# Antibody variants against a Myxococcota RNase III domain

A glutamate on a short loop between helices is the most distinctive residue of this site, with a proline beside it and leucines, a glutamine and arginines nearby. The target is an RNase III domain-containing protein from Myxococcota, possibly a single domain of it, and the binder is an antibody Fv. Every structure and every effect on binding described here is computed, not measured.

Target sequence: MIDLRQRSVRTLAWLGDVEFEREVRFRLARRGDFSTDRLDSMKSRIVRAEAQARLLERILPELRADELALVQRGRNAAPPAARRGKGRSTREYRAATGLEALIAGWCIDEVSGRARFDALLGPLLDEAITDALAADARRPRRG

Starting design: VH: QVQLVQSGAEVKKPGSSVKVSCKASGGSFSLYPMHWVRQAPGQGLEWIGRIDPKDGDTNYNQKFKGRATITADKSTSTAYMELSSLRSEDTAVYYCARNWGRYHDALGYWGQGTLVTVSS VL: QIQLTQSPSSLSASVGDRVTITCSASSSISFLYWYQQKPGKAPKAWIYYADFLASGVPSRFSGSGSGTDYTLTISSLQPEDFATYYCQQSDSTPLTFGGGTKVEIK

The two are predicted to dock like this:
């Protein structure tokens, strides 16, 4: 029997990256009928490492011991990113990898994982999407 | 913003008891465990125990089991630590500290400390 | 019970120096925290989960490690970093702290 939790945390983060983006894309698409370039712009504001790091920071106090252990495995396994602001960028990249590993863990947990995602990240994603929509509406586009 | 305010300094004789209070504000008292940590003059930090205010469940450092009693009053958002059979080596600053998160003991918020001096 | 050994117990360094403090656990742990304490003050949470900075902590601070060996690093020491730093584990009760590392500005 293959248990995906036995895979490396890098594989879990790789899975979580897609699952997180899927959640964001569907939530954006439900809000209105936008061109794909506008959808990509709004999505990018939410899925970039800096935004994921902020999401992780906001949910950290509510994580159970096993969820937090998975986040730490993801943060510890992430390679140093070759980005400007070496220490700060590395921390954000590591945090994003931790969040993605956590999301994968929830996806694998068919019993309670969806409920955990919805309780902890759901409201924060709705807030982030509302902010992205407001920012998009103020831009002079399609003119 | 979470704030923890402790009762004032105390001077006690050996063999007596002390009860220190810790009033919490700015957060949900019943959701997060409260810890007691002491620090003898010039020394490091020593964990005494914790209480989960939700159900009153306690866990004590074995060193203090039988002498330390930790309680909580949800109606006043106040935790208490009582230490009995005091000795001179119990002279320390006693801190309350609240968990940062619900499920793990990272001590995110600290009271100002209460000096307890035990002398004859 | 899990013992935490900090090294060094004290150090003196100049403003701008890179400072490294170590914390070694007697057995493998997953949950390691750092606290900063200034004289006459309560400790402050400084680093959660080995390397996540608490709110308001300057980016010159970093943490690293896993298993038994953990470090706190200050990349460019500043005058306000004069304090004692403690590590703490929460993998098992009793919760235990390291003996502390006193950082003095020379």
């Amino acid at each position: 029997m293959i248990d995906l939790r036995q895979r490396s945390v890098r594989t879990l983060a790789w899975l979580g990256d897609v699952e997180f983006e899927r959640e964001v894309r569907f939530r954006l698409a439900r809000r209105g009928d936008f061109s794909t370039d506008r959808l990509d712009s709004m999505k990018s504001r939410i899925v970039r490492a800096e935004a994921q790091a902020r999401l992780l920071e906001r949910i950290l106090p509510e994580l159970r011991a096993d969820e937090l252990a998975l986040v730490q495995r993801g943060r510890n396994a992430a390679p140093p990113a070759a980005r400007r602001g070496k220490g700060r960028s590395t921390r954000e990249y590591r945090a994003a990898t931790g969040l993605e590993a956590l999301i994968a863990g929830w996806c694998i947990d068919e019993v309670s994982g969806r409920a955990r995602f919805d309780a902890l990240l759901g409201p924060l994603l709705d807030e982030a999407i509302t902010d992205a929509l407001a920012a998009d509406a103020r831009r002079p586009r399609r003119g | 913003q979470v704030q923890l305010v402790q009762s004032g300094a105390e001077v006690k004789k050996p063999g007596s008891s002390v009860k220190v209070s810790c009033k919490a504000s700015g957060g949900s008292f019943s959701l997060y465990p409260m810890h007691w940590v002491r620090q003898a003059p010039g020394q490091g930090l020593e964990w005494i125990g914790r209480i989960d205010p939700k159900d009153g469940d306690t866990n004590y450092n074995q060193k203090f089991k039988g002498r330390a009693t930790i309680t909580a009053d949800k109606s006043t958002s106040t935790a208490y630590m009582e230490l009995s059979s005091l000795r001179s080596e119990d002279t320390a600053v006693y801190y309350c500290a609240r968990n940062w998160g619900r499920y793990h003991d990272a001590l995110g918020y600290w009271g100002q400390g209460t000096l307890v001096t035990v002398s004859s | 019970q899990i013992q935490l050994t900090q090294s060094p117990s004290s150090l003196s360094a100049s403003v701008g120096d890179r400072v490294t403090i170590t914390c070694s656990a007697s057995s493998s742990i997953s949950f390691l925290y750092w606290y900063q304490q200034k004289p006459g003050k309560a400790p402050k949470a400084w680093i959660y989960y080995a390397d996540f900075l608490a709110s308001g902590v300057p980016s010159r601070f970093s943490g690293s490690g896993s298993g038994t060996d953990y470090t706190l690093t200050i990349s460019s020491l500043q005058p306000e970093d004069f304090a004692t730093y403690y590590c703490q584990q929460s993998d098992s009760t009793p919760l235990t702290f390291g003996g502390g590392t006193k950082v003095e500005i020379k």

Numbering is sequential along each chain, and antibody residues are marked heavy or light. At the start, heavy Y32 and heavy CDR-H3 gather around that glutamate, target E62, while light CDR-L2 lies against target L60, L68, Q72 and R75. Each design is made from, and compared with, the best one so far, called the parent.

## 1. Heavy H104→D / light S30→Y

With heavy H104→D / light S30→Y, predicted binding is greatly reduced. In the parent, heavy H104 rests against target L68, and light S30 makes a backbone hydrogen bond with target Q72. The variant cannot be placed reliably on the target, so its contacts are unknown. A carboxylate beside a leucine may be unfavorable, or the tyrosine may be too bulky. The starting design remains the parent.

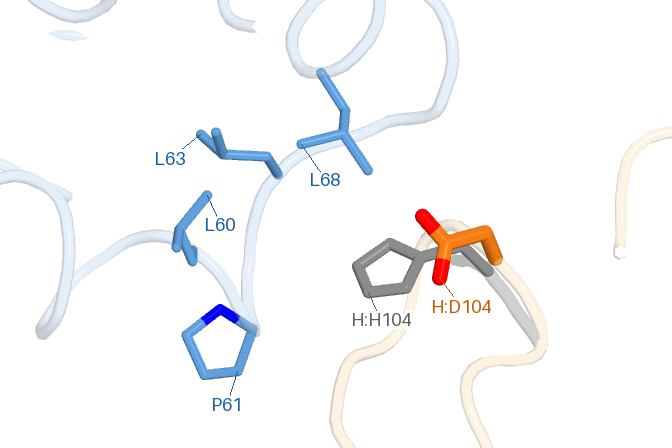
Heavy H104→D is laid onto the parent's pose near target L60, P61, L63 and L68, with the old side chain gray, the new one orange and target residues blue. The close-ups each come from a single predicted structure, whose polar contacts are dashed; only those that persist from model to model count as bonds in the text.

## 2. Heavy G101→Q

Heavy G101→Q makes the modelled interaction much weaker. The glycine only grazes target P61, and the glutamine variant has no dependable pose. Glycine probably matters for the room it leaves or the backbone shapes it permits, since its CDR-H3 neighbors both contact the target. The replacement is dropped.

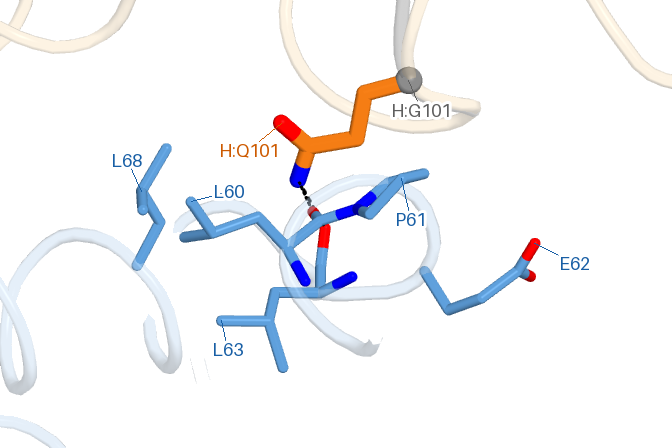
Heavy G101→Q is shown with target L60, P61, E62, L63 and L68.

## 3. Light Y49→A / light F52→L

The predicted effect of light Y49→A / light F52→L is negative. Light Y49 originally covers target L60, L68 and Q72, while light F52 meets target E57, L60 and R75. The new arrangement is uncertain, but losing both rings plausibly leaves this partly hydrophobic surface less well covered. Neither replacement is kept.

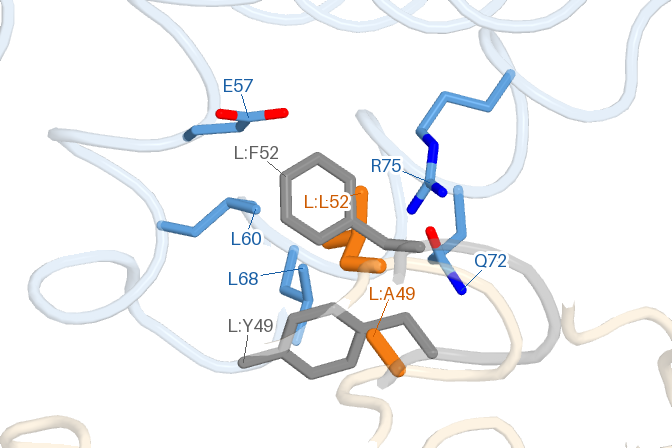
Light Y49→A / light F52→L appears beside target E57, L60, L68, Q72 and R75.

## 4. Heavy H104→P / light D51→T

Heavy H104→P / light D51→T sharply reduces predicted binding. The histidine that touches target L68 goes, as does the aspartate that holds target R75 by a salt bridge and a backbone hydrogen bond. No trustworthy pose emerges. Proline may distort CDR-H3, and threonine cannot pair charges with arginine, but their shares in the loss are unknown. The parent stands.

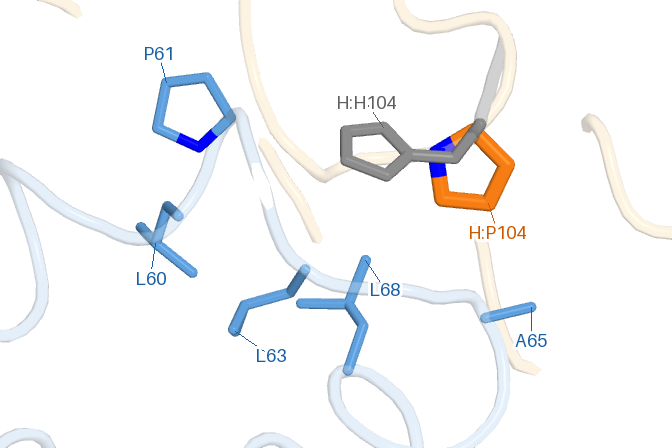
Heavy H104→P is overlaid on the parent's pose near target L60, P61, L63, A65 and L68.

## 5. Heavy R102→Q / light F52→L

For heavy R102→Q / light F52→L, the predicted effect is strongly negative. Heavy R102 lies along target E62, forms a salt bridge with it, and bonds backbone to backbone with target P61. Glutamine removes the charge, while leucine at light 52 offers less surface to target L60 and R75. With the variant's placement unresolved, either could be responsible, and both are discarded.

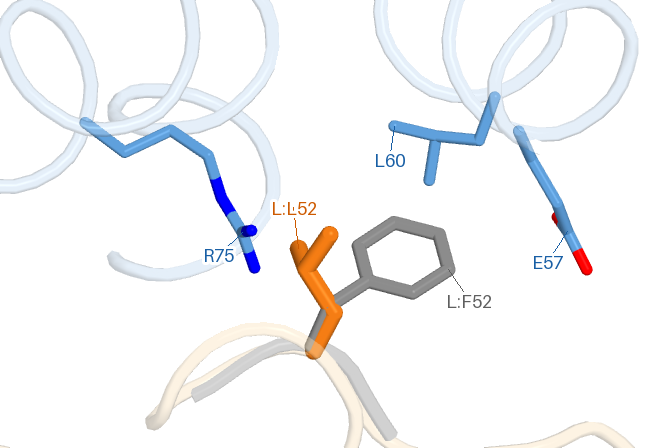
Light F52→L is superimposed on the parent's pose beside target E57, L60 and R75.

## 6. Light Y48→E / light F52→Q

After light Y48→E / light F52→Q, the modelled interaction gets far weaker. Light Y48 is a framework residue without a consistent target contact, though it may support CDR-L2. Glutamine at light 52 puts a polar amide where a ring meets target L60. Either could be costly, but the model is too uncertain to show the new contacts. The pair is set aside.

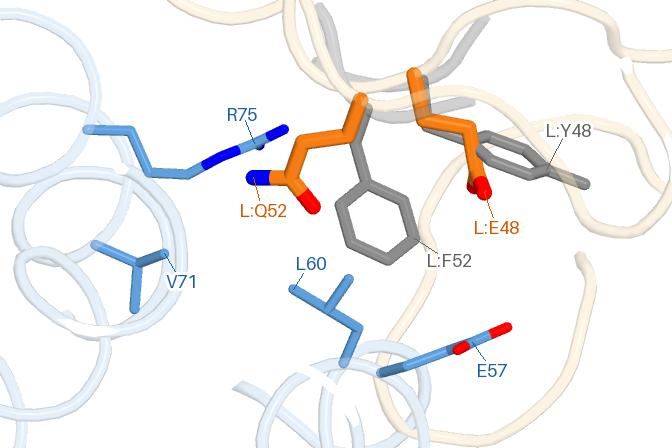
Light Y48→E / light F52→Q is laid onto the parent's pose with target E57, L60, V71 and R75.

## 7. Heavy R102→L

Heavy R102→L alone reduces predicted binding by a large margin. Leucine could in principle keep the backbone bond to target P61, but it cannot form the salt bridge to target E62. Although no reliable pose confirms it, this suggests that arginine's charge and reach matter, in agreement with design 5. Arginine stays.

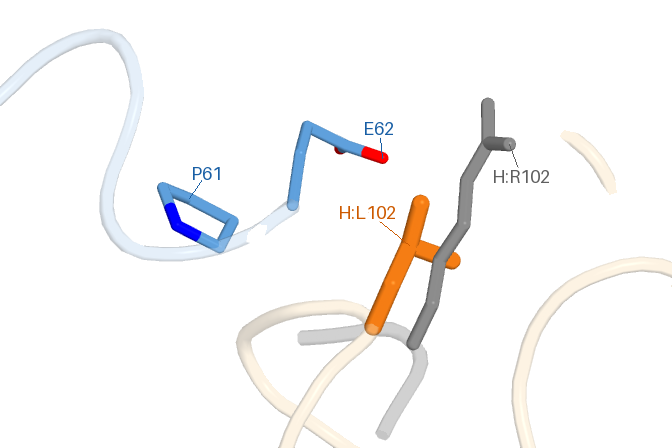
Heavy R102→L is placed on the parent's pose next to target P61 and E62.

## 8. Heavy Y32→H / heavy G101→L

Heavy Y32→H / heavy G101→L has a large negative predicted effect. In the parent, the tyrosine hydrogen-bonds to target E62 and the glycine brushes target P61; where their replacements sit is unclear. As in design 2, a sizable side chain at heavy 101 may crowd or reshape the loop, though the histidine may also contribute. Neither goes forward.

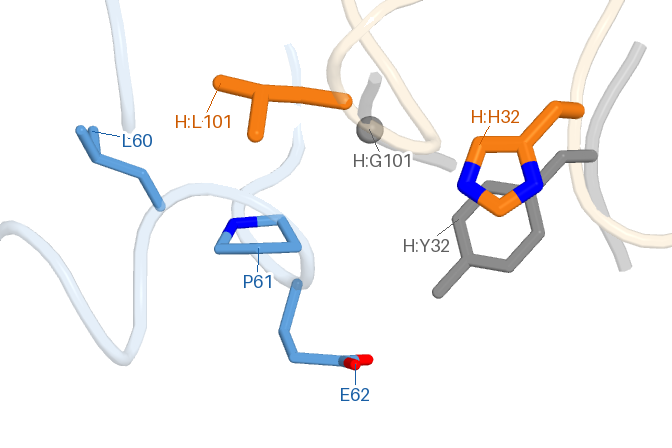
Heavy Y32→H / heavy G101→L is drawn with target L60, P61 and E62.

## 9. Heavy W100→V / heavy Y103→N

With heavy W100→V / heavy Y103→N, the modelled interaction weakens greatly. Heavy W100 presses on target L60 and P61, and heavy Y103 stretches along target E62, L63 and R64. The variant finds no convincing placement, and its shorter side chains probably cannot enclose the target loop as these rings do. The parent is retained.

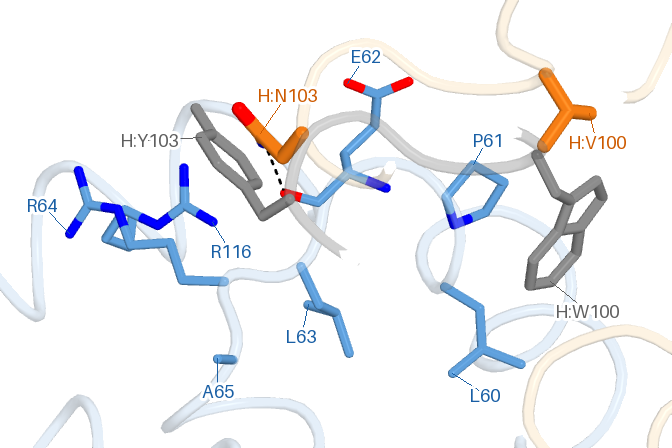
Heavy W100→V / heavy Y103→N is shown against target L60 through A65 and R116.

## 10. Heavy Y32→L / light F31→W

Heavy Y32→L / light F31→W reduces predicted binding. Leucine has no hydroxyl to offer target E62, and tryptophan enlarges a ring that already touches target L68. A lost hydrogen bond and crowding are both possible, but there is no firm pose to distinguish them. Both replacements are dropped.

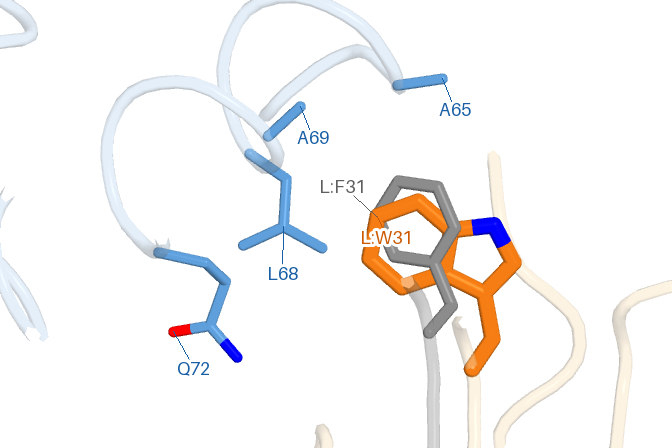
Light F31→W appears near target A65, L68, A69 and Q72.

## 11. Light Y49→F / light F52→L

The predicted effect of light Y49→F / light F52→L is negative. Phenylalanine preserves the ring that faces target L60 and L68, yet the outcome resembles design 3, again without dependable contacts. The shared leucine at light 52 is a reasonable suspect, but it is never tested alone, and both designs also lose the hydroxyl of light Y49. The parent stays the same.

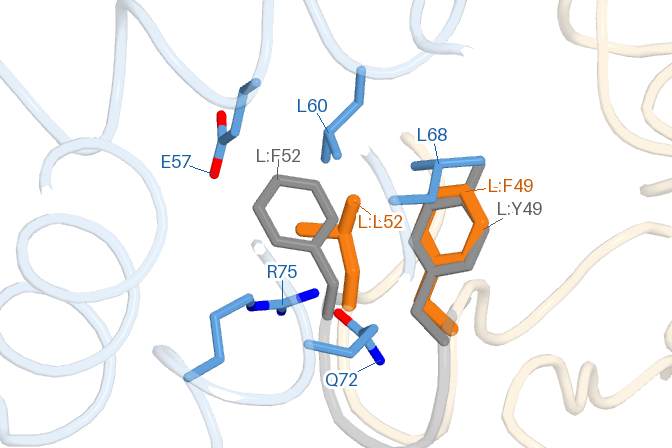
Light Y49→F / light F52→L is drawn beside target E57, L60, L68, Q72 and R75.

## 12. Heavy Y32→H

On its own, heavy Y32→H makes the modelled interaction weaker. Histidine can donate a hydrogen bond, but it is shorter than tyrosine and may not reach target E62; the pose is too doubtful to tell. The larger loss in design 8 suggests that heavy G101→L carries its own cost. Tyrosine is kept.

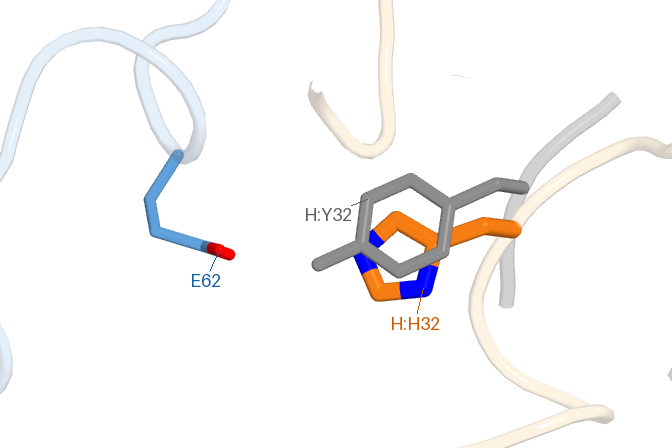
Heavy Y32→H is shown with target E62.

## 13. Light D51→Y / light F52→W

With light D51→Y / light F52→W, predicted binding is greatly improved. Light W52 keeps the phenylalanine's contacts with target L60 and R75, leaves target E57, and reaches target L56, V71 and A95. It also hydrogen-bonds to target Q72. The indole seems well suited here, combining a broad hydrophobic face with an NH donor.

Light Y51 gives up the salt bridge and backbone bond to target R75 and instead leans on target Q72 and R75. Elsewhere, heavy H104 loses touch with target L68. The contacts point toward tryptophan as the main contributor, but no variant isolates it. This design becomes the parent.

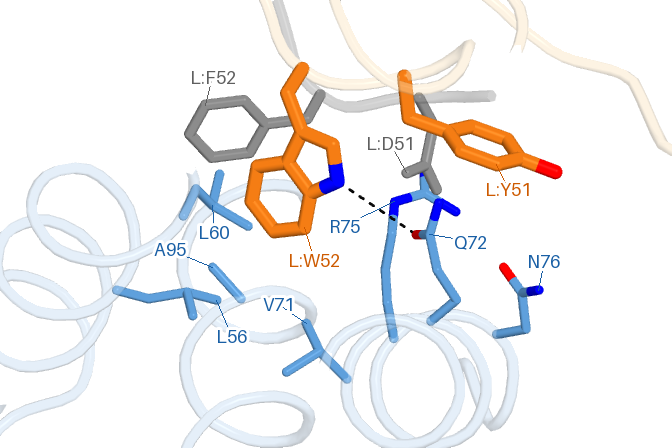
Light D51→Y / light F52→W is shown among target L56, L60, V71, Q72, R75 and A95.

## 14. Light F31→L / light T93→L

Light F31→L / light T93→L has a positive predicted effect. Light L31 only skims target L68, where the phenylalanine had rested, and light 93 in CDR-L3 has no persistent target contact before or after. These local contacts do not explain the gain. Relative to the parent, light W52 adds packing against target Q72 and light L53 against target R91, so a small shift in seating is possible. Both replacements join the parent.

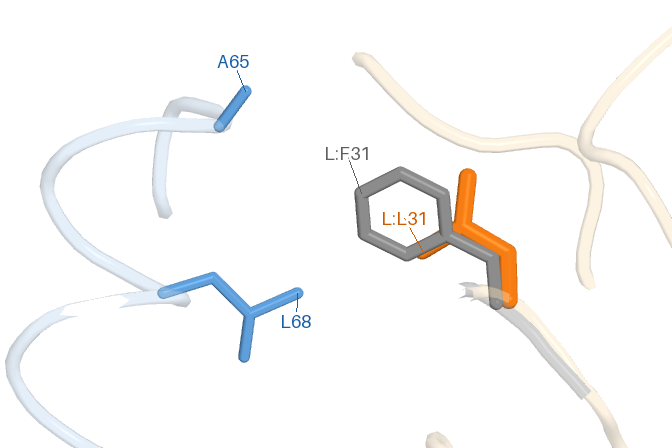
Light F31→L appears beside target A65 and L68.

## 15. Light Y51→V

Light Y51→V strengthens the modelled interaction. Valine keeps the tyrosine's contact with target R75 but not that with target Q72. Light W52 also stops packing against target Q72, while light Y49 gains a hydrogen bond to the backbone of target L60. A compact nonpolar side chain may be enough to meet the arginine while letting CDR-L2 settle more favorably. This design is the new parent.

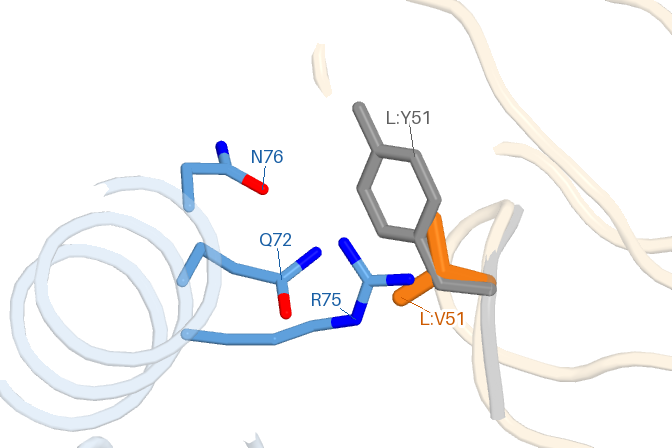
Light Y51→V is drawn with target Q72, R75 and N76.

## 16. Light V51→T / light W52→F

Light V51→T / light W52→F leaves predicted binding much reduced. Threonine hydrogen-bonds to target Q72 and R75. Phenylalanine touches target L60, Q72 and R75, but lacks the tryptophan's contacts with target L56, V71 and A95 and its hydrogen bond to target Q72. Light Y49 also loses its bond to the target L60 backbone. The new polar contacts apparently cannot offset the lost hydrophobic burial, although threonine may itself be costly. Neither replacement is kept.

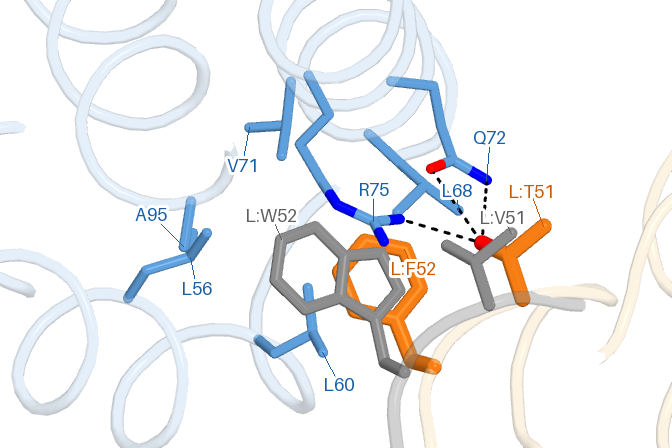
Light V51→T / light W52→F appears with target L56, L60, L68, V71, Q72, R75 and A95.

## The resulting design

Design 15 is the best overall, with predicted binding greatly improved over the start. It carries light F31→L / light D51→V / light F52→W / light T93→L, and its heavy chain is unchanged.

Final design: VH: QVQLVQSGAEVKKPGSSVKVSCKASGGSFSLYPMHWVRQAPGQGLEWIGRIDPKDGDTNYNQKFKGRATITADKSTSTAYMELSSLRSEDTAVYYCARNWGRYHDALGYWGQGTLVTVSS VL: QIQLTQSPSSLSASVGDRVTITCSASSSISLLYWYQQKPGKAPKAWIYYAVWLASGVPSRFSGSGSGTDYTLTISSLQPEDFATYYCQQSDSLPLTFGGGTKVEIK

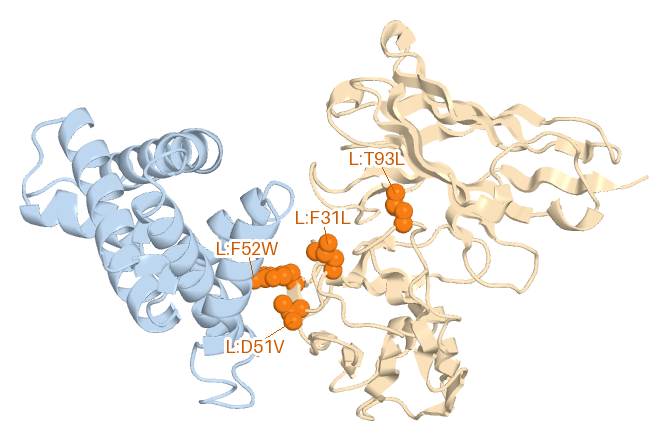
The whole final complex is shown with the target pale blue, the binder pale orange and the side chains that differ from the start as orange spheres.

## What this target wants from a binder

At the target loop, the predictions favor arginine at heavy 102 and tyrosine at heavy 32 as partners for target E62. Large aromatics at heavy 100 and 103 cover target L60 through R64, and glycine is preferred at heavy 101. In the final, confidently modelled interface, heavy H104 also bonds to the backbone of target L63 and touches target A65.

On the helices, the predictions favor tryptophan at light 52, reaching target L56, L60, V71 and A95 while bonding to target Q72. Tyrosine at light 49 covers target L60 and L68, and compact valine at light 51 meets target R75 without needing a salt bridge. Framework residues light S59 and F61 add backbone hydrogen bonds with target R91. The leucines at light 31 and 93 are favored as a pair, for unclear reasons.

The predictions argue against bulk at heavy 101, a neutral residue at heavy 102 and shorter side chains at heavy 32. They also disfavor shrinking the aromatics at heavy 100 and 103 or light 49 and 52, although that evidence comes from paired replacements.